# Substitutions at the interface between a nanobody and a clostridial DUF3343 protein

The target was a DUF3343 domain-containing protein from Clostridia, of which the sequence below may be a single domain. The binder was a nanobody, numbered sequentially along its chain.

Target sequence: MIQKIPRYLLTFHSTSGAIAVERFCKKHKIPGRLIPVPREISASCGLSWAVEAEQEKCLTQVELEFEDEIEGKWLLDI

Starting nanobody: DVQLVESGGGVVQPGGSLRLSCVASGYLVSEALNGWYRQAPGKEREKVAHISTTGLTLYADSAKGRFTISRDESKNTVYLQMNSLRPEDTAAYYCRARDFYKRQRYWGQGTLVTVSS

The predicted pose of the binder on its target:
């Protein structure tokens, strides 16, 4: 069976915020990817930025730069 | 209960310096994104400086090279050192904390900075 692993997710107020974060992370080689928001989460848009839990510190630059675009942060096994 | 209390504002001449303090309670400053915003009369509130949980900093273009954000975890306090002050820096300055997990934003009451001769 495929095992779920702990991941941190950022959720956003809008799709444009999620896309801006993806572009920023690609430009700066920050780990992570966009995924559909898991069903466990209620969020304003359907995209989230996900990173494995070991890589949480990589999110601090994203949180700083995109503070206004980020709706919330979550830790889930997915 | 989260509270943020700013102090250190006042009247200063152009070219002068001020240090703003924001004493936090109800959370640890190392566990949130902390920052300073300002709002001049008739203008939108704008970001000035932010510090992340890991100590990374980001400055507005208007503040770069003149202002420094820092924190003292032992006093649970966030600082804004403002040097080379200009009349356009005149504003109410607000301390802010962001807890992304609780999806909460916390604001202080503000401290007034006036730069005039």
């Amino acid at each position: 069976m495929i095992q779920k692993i702990p991941r941190y997710l950022l959720t956003f107020h809008s799709t444009s915020g999620a896309i801006a974060v993806e572009r920023f992370c690609k430009k700066h080689k920050i780990p992570g990817r966009l995924i559909p928001v898991p069903r466990e989460i209620s969020a304003s848009c359907g995209l989230s930025w996900a990173v494995e839990a070991e890589q949480e510190k990589c999110l601090t630059q994203v949180e700083l730069e995109f503070e206004d675009e980020i709706e919330g942060k979550w830790l889930l096994d997915i | 209960d989260v509270q943020l209390v700013e102090s250190g504002g006042g009247v200063v001449q152009p070219g002068g310096s001020l240090r703003l303090s924001c004493v936090a309670s109800g959370y640890l400053v190392s566990e949130a994104l902390n920052g300073w915003y300002r709002q001049a009369p008739g203008k939108e509130r704008e970001k000035v400086a932010h510090i992340s949980t890991t100590g990374l900093t980001l400055y507005a273009d208007s503040a770069k090279g003149r202002f420094t954000i820092s924190r003292d975890e032992s006093k649970n306090t966030v600082y804004l050192q403002m040097n080379s002050l200009r009349p356009e820096d005149t504003a109410a300055y607000y301390c802010r904390a962001r807890d992304f997990y609780k999806r909460q934003r916390y604001w202080g009451q503000g401290t007034l900075v006036t730069v005039s001769s």

Every structure described here, and every effect on binding, was computed by modelling the interface; none was measured by experiment.

## CDR2 on the target helix and CDR3 along the neighbouring strand

Trial 1 made three substitutions in CDR2 of the starting design: Ile51 to Leu, Leu56 to Ile and Leu58 to Gly. Ile51 had made only slight contact with the target's Leu64, Leu56 had lain against Gln61, and Leu58 had covered Leu64 and Glu65. With the three substitutions in place, the binder was predicted to underperform the starting design by a large margin, so the starting design remained the running best. The model gave no reliable placement for the variant, and its new contacts could not be read. A plausible contributor was glycine at position 58, which has no side chain to cover Leu64, although the trial did not separate the three changes.

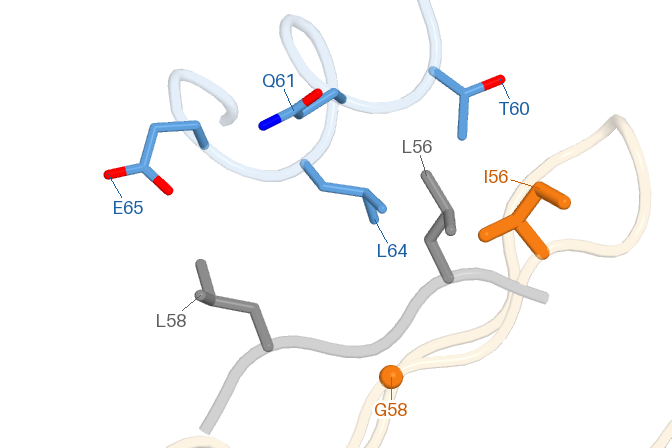
Close-up of Leu56 to Ile and Leu58 to Gly, with the old side chains in gray, the new ones in orange and the target's Thr60, Gln61, Leu64 and Glu65 in blue. Here and below, any dashes link polar atoms that lie close in one sampled model; a bond that most other predictions lack is treated as absent in the text.

Trial 2 turned to CDR3, with Arg98 to Tyr and Phe100 to Tyr. The Arg98 side chain had hydrogen-bonded to the target's backbone at Glu67, Ile70 and Glu71. Phe100 had rested on Glu63, Glu67, Ile70 and Lys73, and its backbone had hydrogen-bonded to that of Lys73. After both substitutions, the predicted affinity for the target was far lower, and the starting design was kept. Again no trustworthy pose emerged. One possible reason is that tyrosine placed a polar hydroxyl group where Phe100 had offered a purely nonpolar ring, but the loss of Arg98 could have mattered as well.

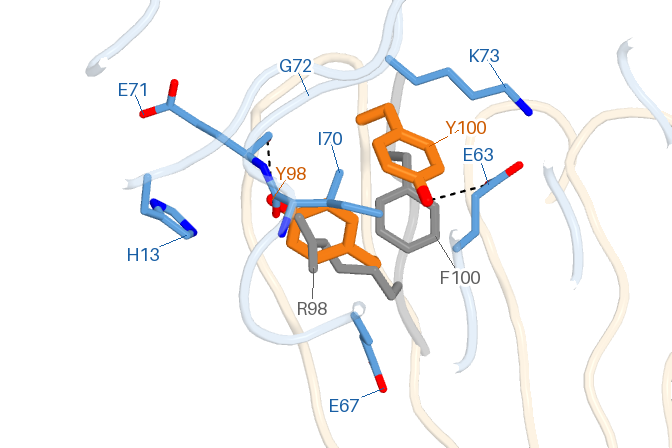
Close-up of Arg98 to Tyr and Phe100 to Tyr, with the target's His13, Glu63, Glu67, Ile70, Glu71, Gly72 and Lys73.

Trial 3 combined Thr57 to Tyr, Phe100 to Tyr and Arg105 to Ser. Thr57 had only grazed Leu64, Phe100 had the contacts just described, and Arg105 had lightly touched His13, Glu67, Asp68 and Ile70. The short version for this trio was a prediction of much worse binding, and the starting design stayed in place. Tyr57 did no more than Thr57 had done. Tyr100 kept its backbone bond to Lys73 and gained a hydrogen bond to the backbone of Glu63, but no longer lay against Lys73. Ser105 had no steady contact. Elsewhere, Arg96 gained a salt bridge with Asp68, and Arg98 came to rest on Glu67. The loss of a positive charge at position 105, close to acidic Glu67 and Asp68, was a likely part of the cost.

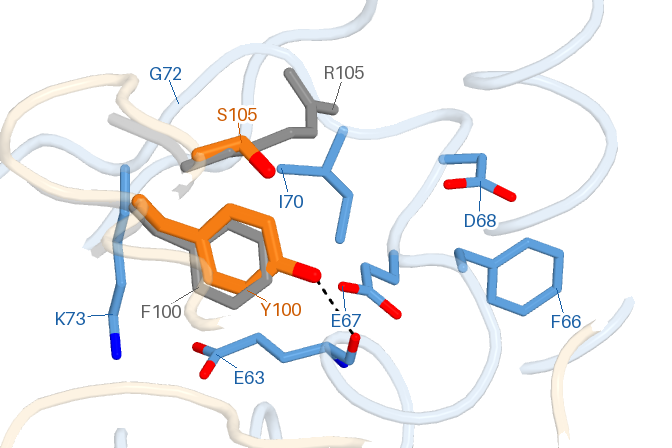
Close-up of Phe100 to Tyr and Arg105 to Ser, with the target's Glu63, Phe66, Glu67, Asp68, Ile70, Gly72 and Lys73.

Trial 4 returned to CDR2 with Leu56 to Phe and Leu58 to Val. Leu56 had met Gln61, and Leu58 had met Leu64 and Glu65. Predicted affinity diminished versus the running best, which was still the starting design. Phe56 moved its contact from Gln61 to Thr60, while Val58 held Leu64 but let go of Glu65. Thr54 also lost its packing against Thr60, and Arg98 gained contact with Glu67. The smaller valine probably covered less of the helix than leucine had, though the contribution of Phe56 could not be told apart.

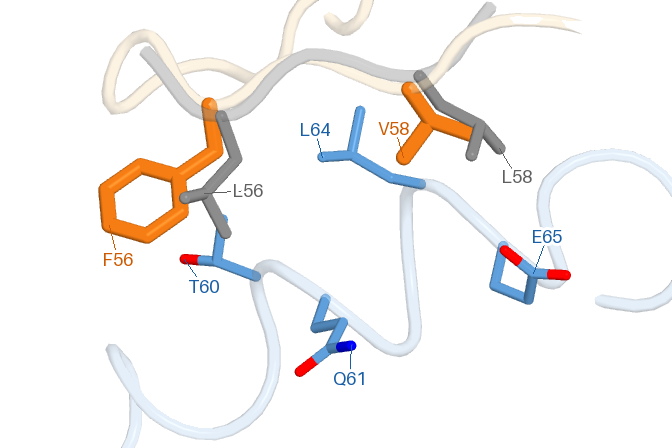
Close-up of Leu56 to Phe and Leu58 to Val, with the target's Thr60, Gln61, Leu64 and Glu65.

Trial 5 placed Ala32 to Tyr in CDR1 alongside Tyr101 to Trp and Arg103 to Gln in CDR3. Ala32 had no steady contact. Tyr101 had lain against Tyr8 and Lys73 and hydrogen-bonded to Glu56 and Lys73, and Arg103 had covered Glu71, Gly72 and Trp74. With these substitutions in place, the binder was predicted to outperform the running best, and all three were carried forward. Tyr32 still touched nothing steadily. Trp101 gave up both hydrogen bonds but reached Trp74 and Leu75 as well as Tyr8 and Lys73. Gln103 kept Glu71 and Gly72 but lost Trp74, and Phe100 lost its contact with Lys73. The larger aromatic surface of tryptophan was the likeliest benefit, although it was not tested alone.

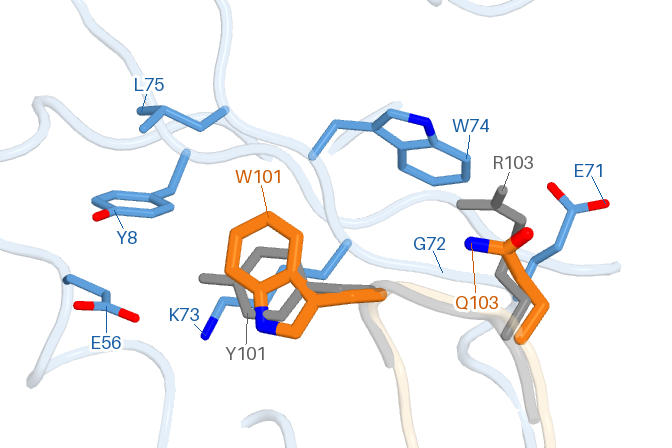
Close-up of Tyr101 to Trp and Arg103 to Gln, with the target's Tyr8, Glu56, Glu71, Gly72, Lys73, Trp74 and Leu75.

## CDR1 and CDR2 around Leu64

Trial 6 introduced Leu33 to Gln in CDR1, with Ser52 to Gln and Leu58 to Tyr in CDR2. Leu33 had lain against Leu64 and Glu67, Ser52 had made slight contact with Thr60 and Leu64, and Leu58 had covered Leu64 and Glu65. After these changes, predicted affinity was far lower than that of the running best, which was retained. The variant had no dependable pose. Glutamine at position 33 would have set a polar amide against nonpolar Leu64, which may have contributed, but the three effects remained entangled.

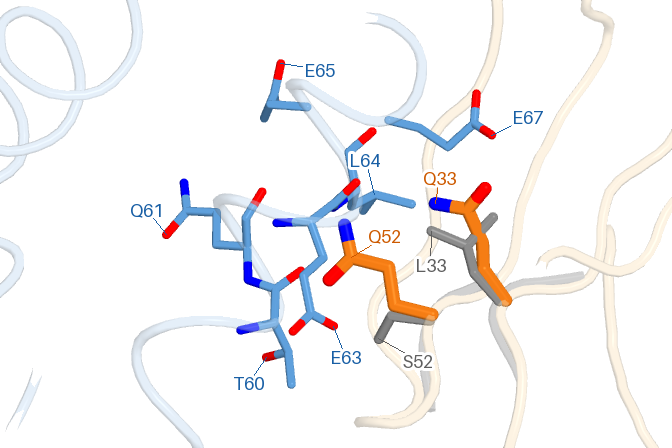
Close-up of Leu33 to Gln and Ser52 to Gln, the variant laid onto the earlier design's pose, with the target's Thr60, Gln61, Glu63, Leu64, Glu65 and Glu67.

Trial 7 paired Ser52 to Lys with Thr54 to Gln. Ser52 had touched Thr60 and Leu64 only lightly, while Thr54 had packed against Thr60 and hydrogen-bonded to it. The status of this pair was a large predicted loss of affinity, and the running best did not change. The model could not place the variant with confidence, so the contacts did not explain the result.

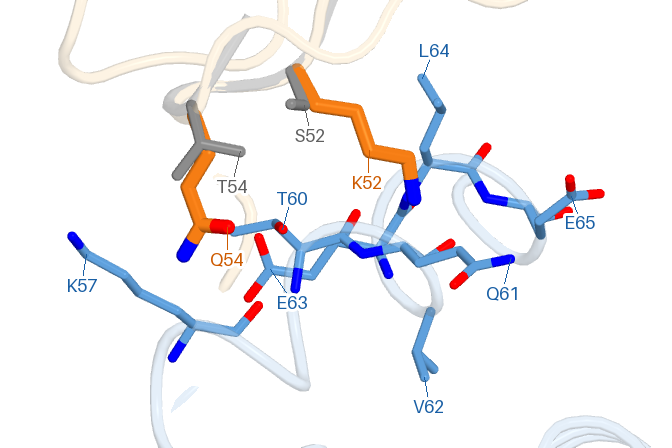
Close-up of Ser52 to Lys and Thr54 to Gln, the variant laid onto the earlier design's pose, with the target's Lys57, Thr60, Gln61, Val62, Glu63, Leu64 and Glu65.

## The centre of the interface around Glu67

Trial 8 made His50 to Met in CDR2 and Arg98 to Thr in CDR3. His50 had rested on Leu64. The Arg98 side chain had hydrogen-bonded to the backbone of Glu67, Ile70 and Glu71 and had formed a salt bridge with Glu67. The short version for this pair was likely better binding, as predicted, and both substitutions entered the running best. Met50 shifted to Glu67. Thr98 also lay against Glu67 and hydrogen-bonded to it. Tyr37 gained a hydrogen bond to Asp68, and Lys47 exchanged its salt bridge with Asp68 for hydrogen bonds to the backbone of Leu64 and Glu65. Threonine's polar group perhaps preserved enough of the link to Glu67, but the contacts did not clearly account for the gain.

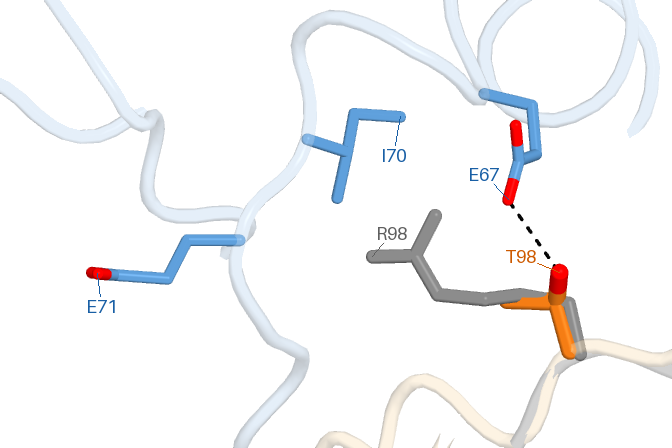
Close-up of Arg98 to Thr, with the target's Glu67, Ile70 and Glu71.

Trial 9 put acidic residues at two sites, with Leu58 to Glu and Arg96 to Glu. Leu58 had covered Leu64 and Glu65, and Arg96 had formed a salt bridge with Glu67. With both in place, the binder was predicted to underperform the running best by a wide margin, and neither was kept. No reliable pose was obtained. Like charges probably repelled one another, since the new glutamates would have faced the target's Glu65 and Glu67.

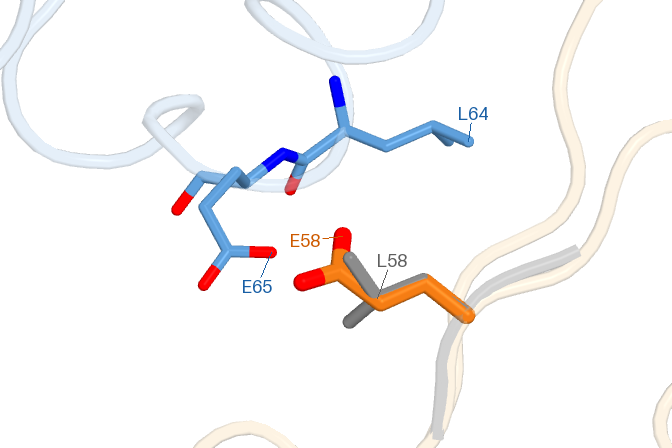
Close-up of Leu58 to Glu, the variant laid onto the earlier design's pose, with the target's Leu64 and Glu65.

Trial 10 comprised Thr54 to Ser, Phe100 to Leu and Arg105 to Ile. Thr54 now only brushed Thr60. Phe100 rested on Glu63, Glu67, Ile70, Gly72 and Lys73 and kept its backbone bond to Lys73. Arg105 formed a salt bridge with Glu67 and hydrogen-bonded to the backbone of Ile70 and Glu71. After the three changes, affinity was predicted to be far lower, and the running best stood. Ser54 behaved like Thr54. Leu100 kept its backbone bond but packed only against Glu63 and Ile70, and Ile105 had no steady contact. Arg96 gained a salt bridge with Asp68, while Leu33 lost Leu64 and Lys47 lost its bond to the backbone of Glu65. An uncharged isoleucine could not replace the salt bridge of Arg105, which was a likely part of the loss.

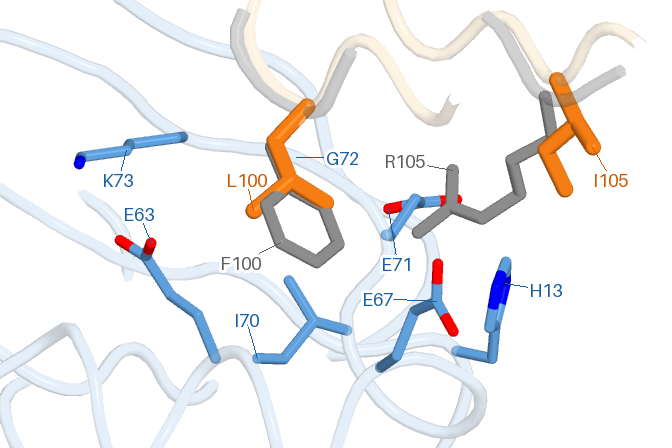
Close-up of Phe100 to Leu and Arg105 to Ile, with the target's His13, Glu63, Glu67, Ile70, Glu71, Gly72 and Lys73.

## The helix face, Lys57 and the edge of the strand

Trial 11 joined Ser52 to Gln with Arg96 to Lys. Ser52 had lain against Leu64, and Arg96 had formed its salt bridge with Glu67. Predicted affinity was about the same as that of the running best, so neither substitution was adopted. Gln52 reached Thr60 as well as Leu64 and hydrogen-bonded to Glu63 and to the backbone of Thr60. Lys96 packed against Glu67 and formed salt bridges with both Glu67 and Asp68. Leu33 gained contact with Glu67, and Phe100 lost Gly72. The positive charge kept at position 96 probably helped to hold binding level, whereas the extra contacts brought no predicted gain.

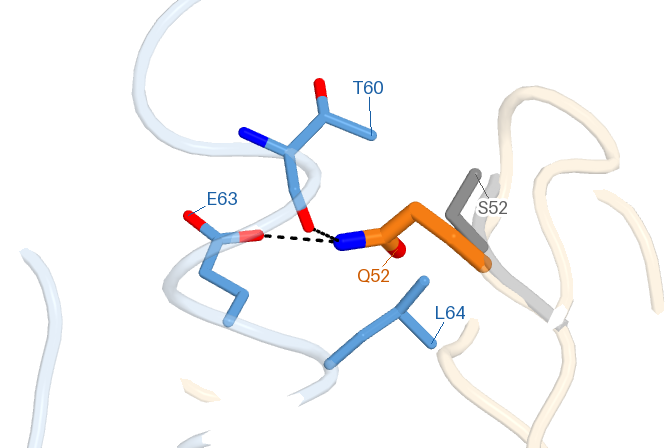
Close-up of Ser52 to Gln, with the target's Thr60, Glu63 and Leu64.

Trial 12 tested Glu31 to Asp, Ser52 to Ala and Trp101 to Phe together. Glu31 had no steady contact, Ser52 had lain against Leu64, and Trp101 had covered Tyr8, Lys73, Trp74 and Leu75. With the three in place, the binder was predicted roughly to match the running best, which was left unchanged. Asp31 remained without contact, and Ala52 still met Leu64. Phe101 kept all its partners except Leu75, and Gln103 lost Glu71. Phenylalanine's aromatic ring probably preserved much of what tryptophan had supplied.

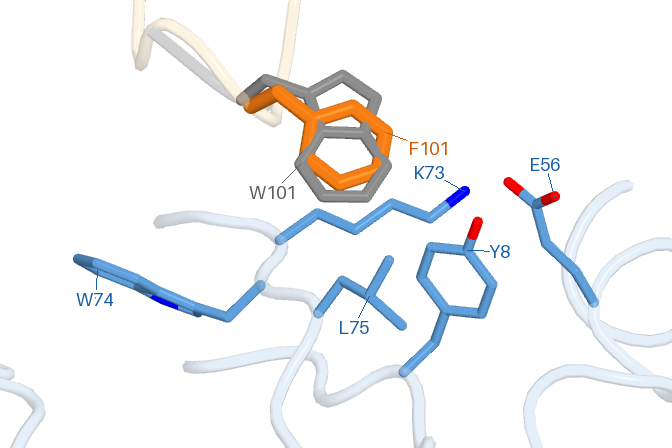
Close-up of Trp101 to Phe, with the target's Tyr8, Glu56, Lys73, Trp74 and Leu75.

Trial 13 combined Leu33 to Tyr, Thr54 to Asp and Leu58 to Arg. Leu33 had rested on Glu63 and Leu64, Thr54 had made slight contact with Thr60, and Leu58 had covered Leu64 and Glu65. The short version was likely better binding, again a prediction, and all three were carried forward. Tyr33 kept both contacts and added a hydrogen bond to Glu63. Asp54 formed a salt bridge with Lys57, and Arg58 formed one with Glu65 while still covering Leu64. Lys47 regained its salt bridge with Asp68 and Arg96 packed against Glu67, but Tyr37 lost its hydrogen bond to Asp68, Lys47 its bond to the backbone of Leu64, and Leu56 its contact with Leu64. The new pairs of opposite charge offered a likely reason, with the share of each substitution unresolved.

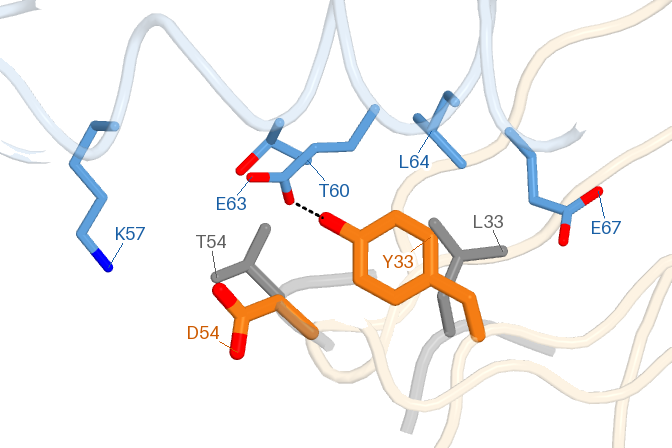
Close-up of Leu33 to Tyr and Thr54 to Asp, with the target's Lys57, Thr60, Glu63, Leu64 and Glu67.

## The CDR3 core and its flanks in CDR1 and CDR2

Trial 14 made Leu56 to Val, Phe100 to His and Arg105 to Val. Leu56 had met Thr60. Phe100 had rested on Glu63, Glu67 and Ile70, with its backbone bonded to Lys73, and Arg105 had packed against Glu71 and hydrogen-bonded to the backbone of Ile70 and Glu71. After these changes, predicted affinity was far lower, and the running best was kept. Val56 touched Thr60 and Leu64, but His100 retained only Lys73 and lost its backbone bond, and Val105 had no steady contact. Trp101 gained a backbone bond to Lys73, and Tyr37 and Lys47 gained hydrogen bonds to Asp68 and to the backbone of Leu64. Against this, Tyr33 lost its bond to Glu63, Lys47 its salt bridge with Asp68, and Thr98 its packing on Glu67. The smaller, more polar histidine was probably a poor substitute for phenylalanine beside Ile70.

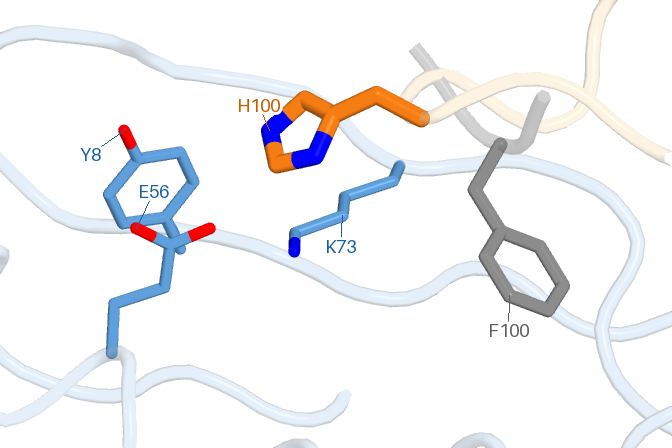
Close-up of Phe100 to His, the old binder laid onto the new pose, with the target's Tyr8, Glu56 and Lys73.

Trial 15 comprised Met50 to His, Arg58 to Gln and Trp101 to Phe. Met50 had lain against Glu67, Arg58 had covered Leu64 and paired with Glu65, and Trp101 had spanned Tyr8, Lys73, Trp74 and Leu75. The status of this trio was a large predicted drop in affinity, and none was retained. His50 still met Glu67, Gln58 kept Leu64 but had only a hydrogen bond to Glu65, and Phe101 lost Leu75. Arg96 gained a salt bridge with Asp68 and Phe100 gained Lys73, whereas Tyr37 lost its packing on Asp68. Arg105 exchanged its bond to the backbone of Glu71 for one to that of Glu67. Loss of the charge at position 58 may have contributed, but these modest shifts did not fully explain so large a decline.

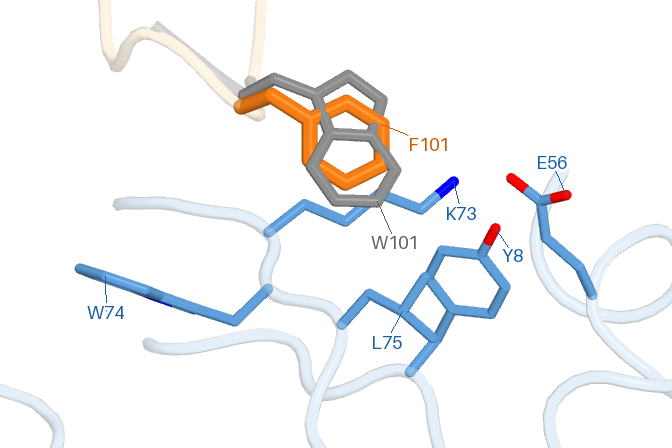
Close-up of Trp101 to Phe, with the target's Tyr8, Glu56, Lys73, Trp74 and Leu75.

Trial 16 paired Tyr33 to His with Leu56 to Val. Tyr33 had lain against Glu63 and Leu64 and hydrogen-bonded to Glu63, and Leu56 had met Thr60. With both in place, the binder was predicted to underperform the running best, which remained as it was. His33 kept the hydrogen bond and Leu64 but no longer packed against Glu63, and Val56 still met Thr60. Lys47 exchanged its salt bridge with Asp68 for a bond to the backbone of Leu64, Arg96 gained a salt bridge with Asp68, and Phe100 gained Gly72. The smaller side chains at both positions probably covered the helix less well.

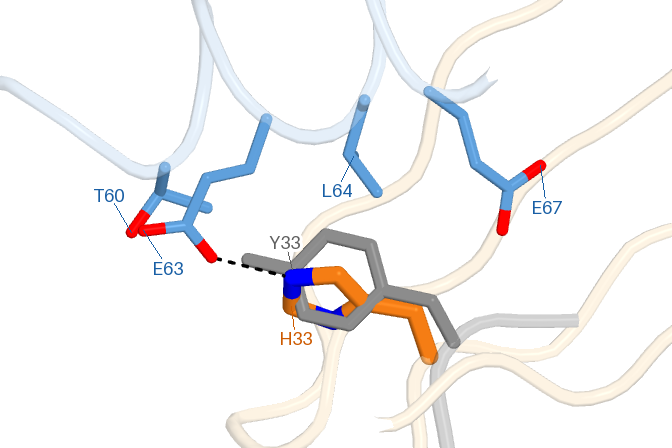
Close-up of Tyr33 to His, with the target's Thr60, Glu63, Leu64 and Glu67.

Trial 17 combined Tyr33 to Asn, Thr57 to Leu and Trp101 to Ile. Tyr33 and Trp101 had the contacts already described, and Thr57 had only grazed Leu64. The short version was likely worse binding, by prediction, and the running best was retained. Asn33 kept its hydrogen bond to Glu63 and its contact with Leu64, Leu57 added nothing, and Ile101 met only Lys73. Leu56 gained Gln61 and Leu64, and Tyr37 a hydrogen bond to Asp68, while Lys47 lost its salt bridge with Asp68 and Gln103 lost Glu71. The loss of aromatic surface at position 101 was a likely contributor.

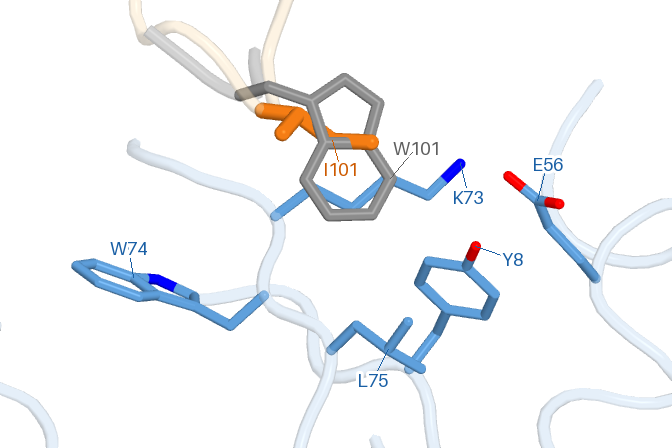
Close-up of Trp101 to Ile, with the target's Tyr8, Glu56, Lys73, Trp74 and Leu75.

Trial 18 made Tyr33 to Ile and Phe100 to Trp. Tyr33 had joined Glu63 and Leu64, and Phe100 had rested on Glu63, Glu67 and Ile70 with its backbone bonded to Lys73. After the two substitutions, predicted affinity was far lower, and neither was adopted. The model again offered no dependable placement. Isoleucine's side chain could not have made tyrosine's hydrogen bond to Glu63, which may have been part of the cost; the effect of the bulkier Trp100 was not isolated.

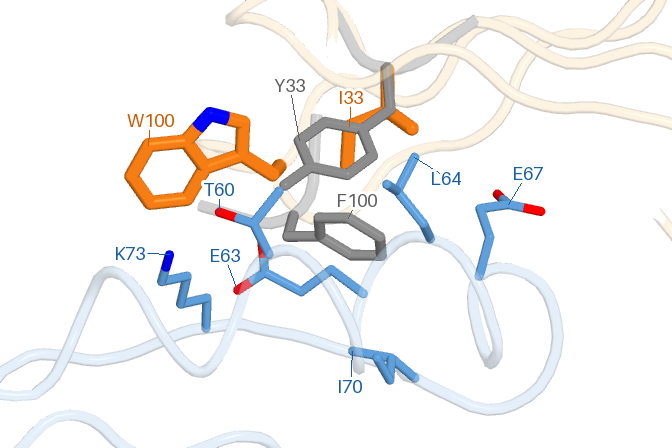
Close-up of Tyr33 to Ile and Phe100 to Trp, the variant laid onto the earlier design's pose, with the target's Glu63, Leu64, Glu67, Ile70, Lys73 and Thr60.

The overall best was therefore the design that emerged from trial 13, which was predicted to bind far better than the starting nanobody.

Final nanobody: DVQLVESGGGVVQPGGSLRLSCVASGYLVSEYYNGWYRQAPGKEREKVAMISTDGLTRYADSAKGRFTISRDESKNTVYLQMNSLRPEDTAAYYCRATDFWKQQRYWGQGTLVTVSS

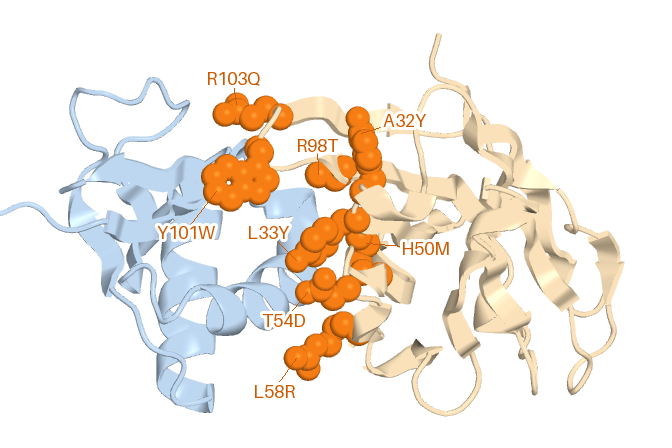
The whole final complex, with the target in pale blue, the binder in pale orange and the side chains that differ from the start as orange spheres.

## What this target wants from a binder

The predictions favored a nonpolar aromatic anchor at the centre of CDR3. Phe100 lay against Glu63, Glu67 and Ile70, and every trial that replaced it, whether with Tyr, Leu, His or Trp, fared far worse, though always alongside other substitutions. Beside it, position 101 favored a broad aromatic side chain against Tyr8, Lys73, Trp74 and Leu75. Trp arrived with a gain, Phe appeared in one level trial and one poor one, and Ile kept little of the contact.

The target's acidic helix favored positive charge. Arg105 was lost only in trials with large declines, and Arg96 tolerated Lys but not, it seemed, Glu. At position 58, Arg could both cover Leu64 and pair with Glu65, whereas Gly, Val, Tyr, Glu and Gln all appeared in weaker variants. Positive charge was not needed everywhere, since Thr98 arrived with a gain alongside Met50.

On the CDR1 and CDR2 side, the predictions favored Tyr33, which combined an aromatic ring with a hydrogen bond to Glu63, and Asp54 opposite Lys57. Leu56 was never improved upon, while position 52 accepted Gln or Ala in level trials but fared badly as Lys beside Gln54. The choices to avoid were acidic residues facing Glu65 and Glu67, loss of Arg105, and any replacement of Phe100. Because every trial changed at least two residues, these preferences remain predictions about combinations, and single substitutions would be needed to assign each effect.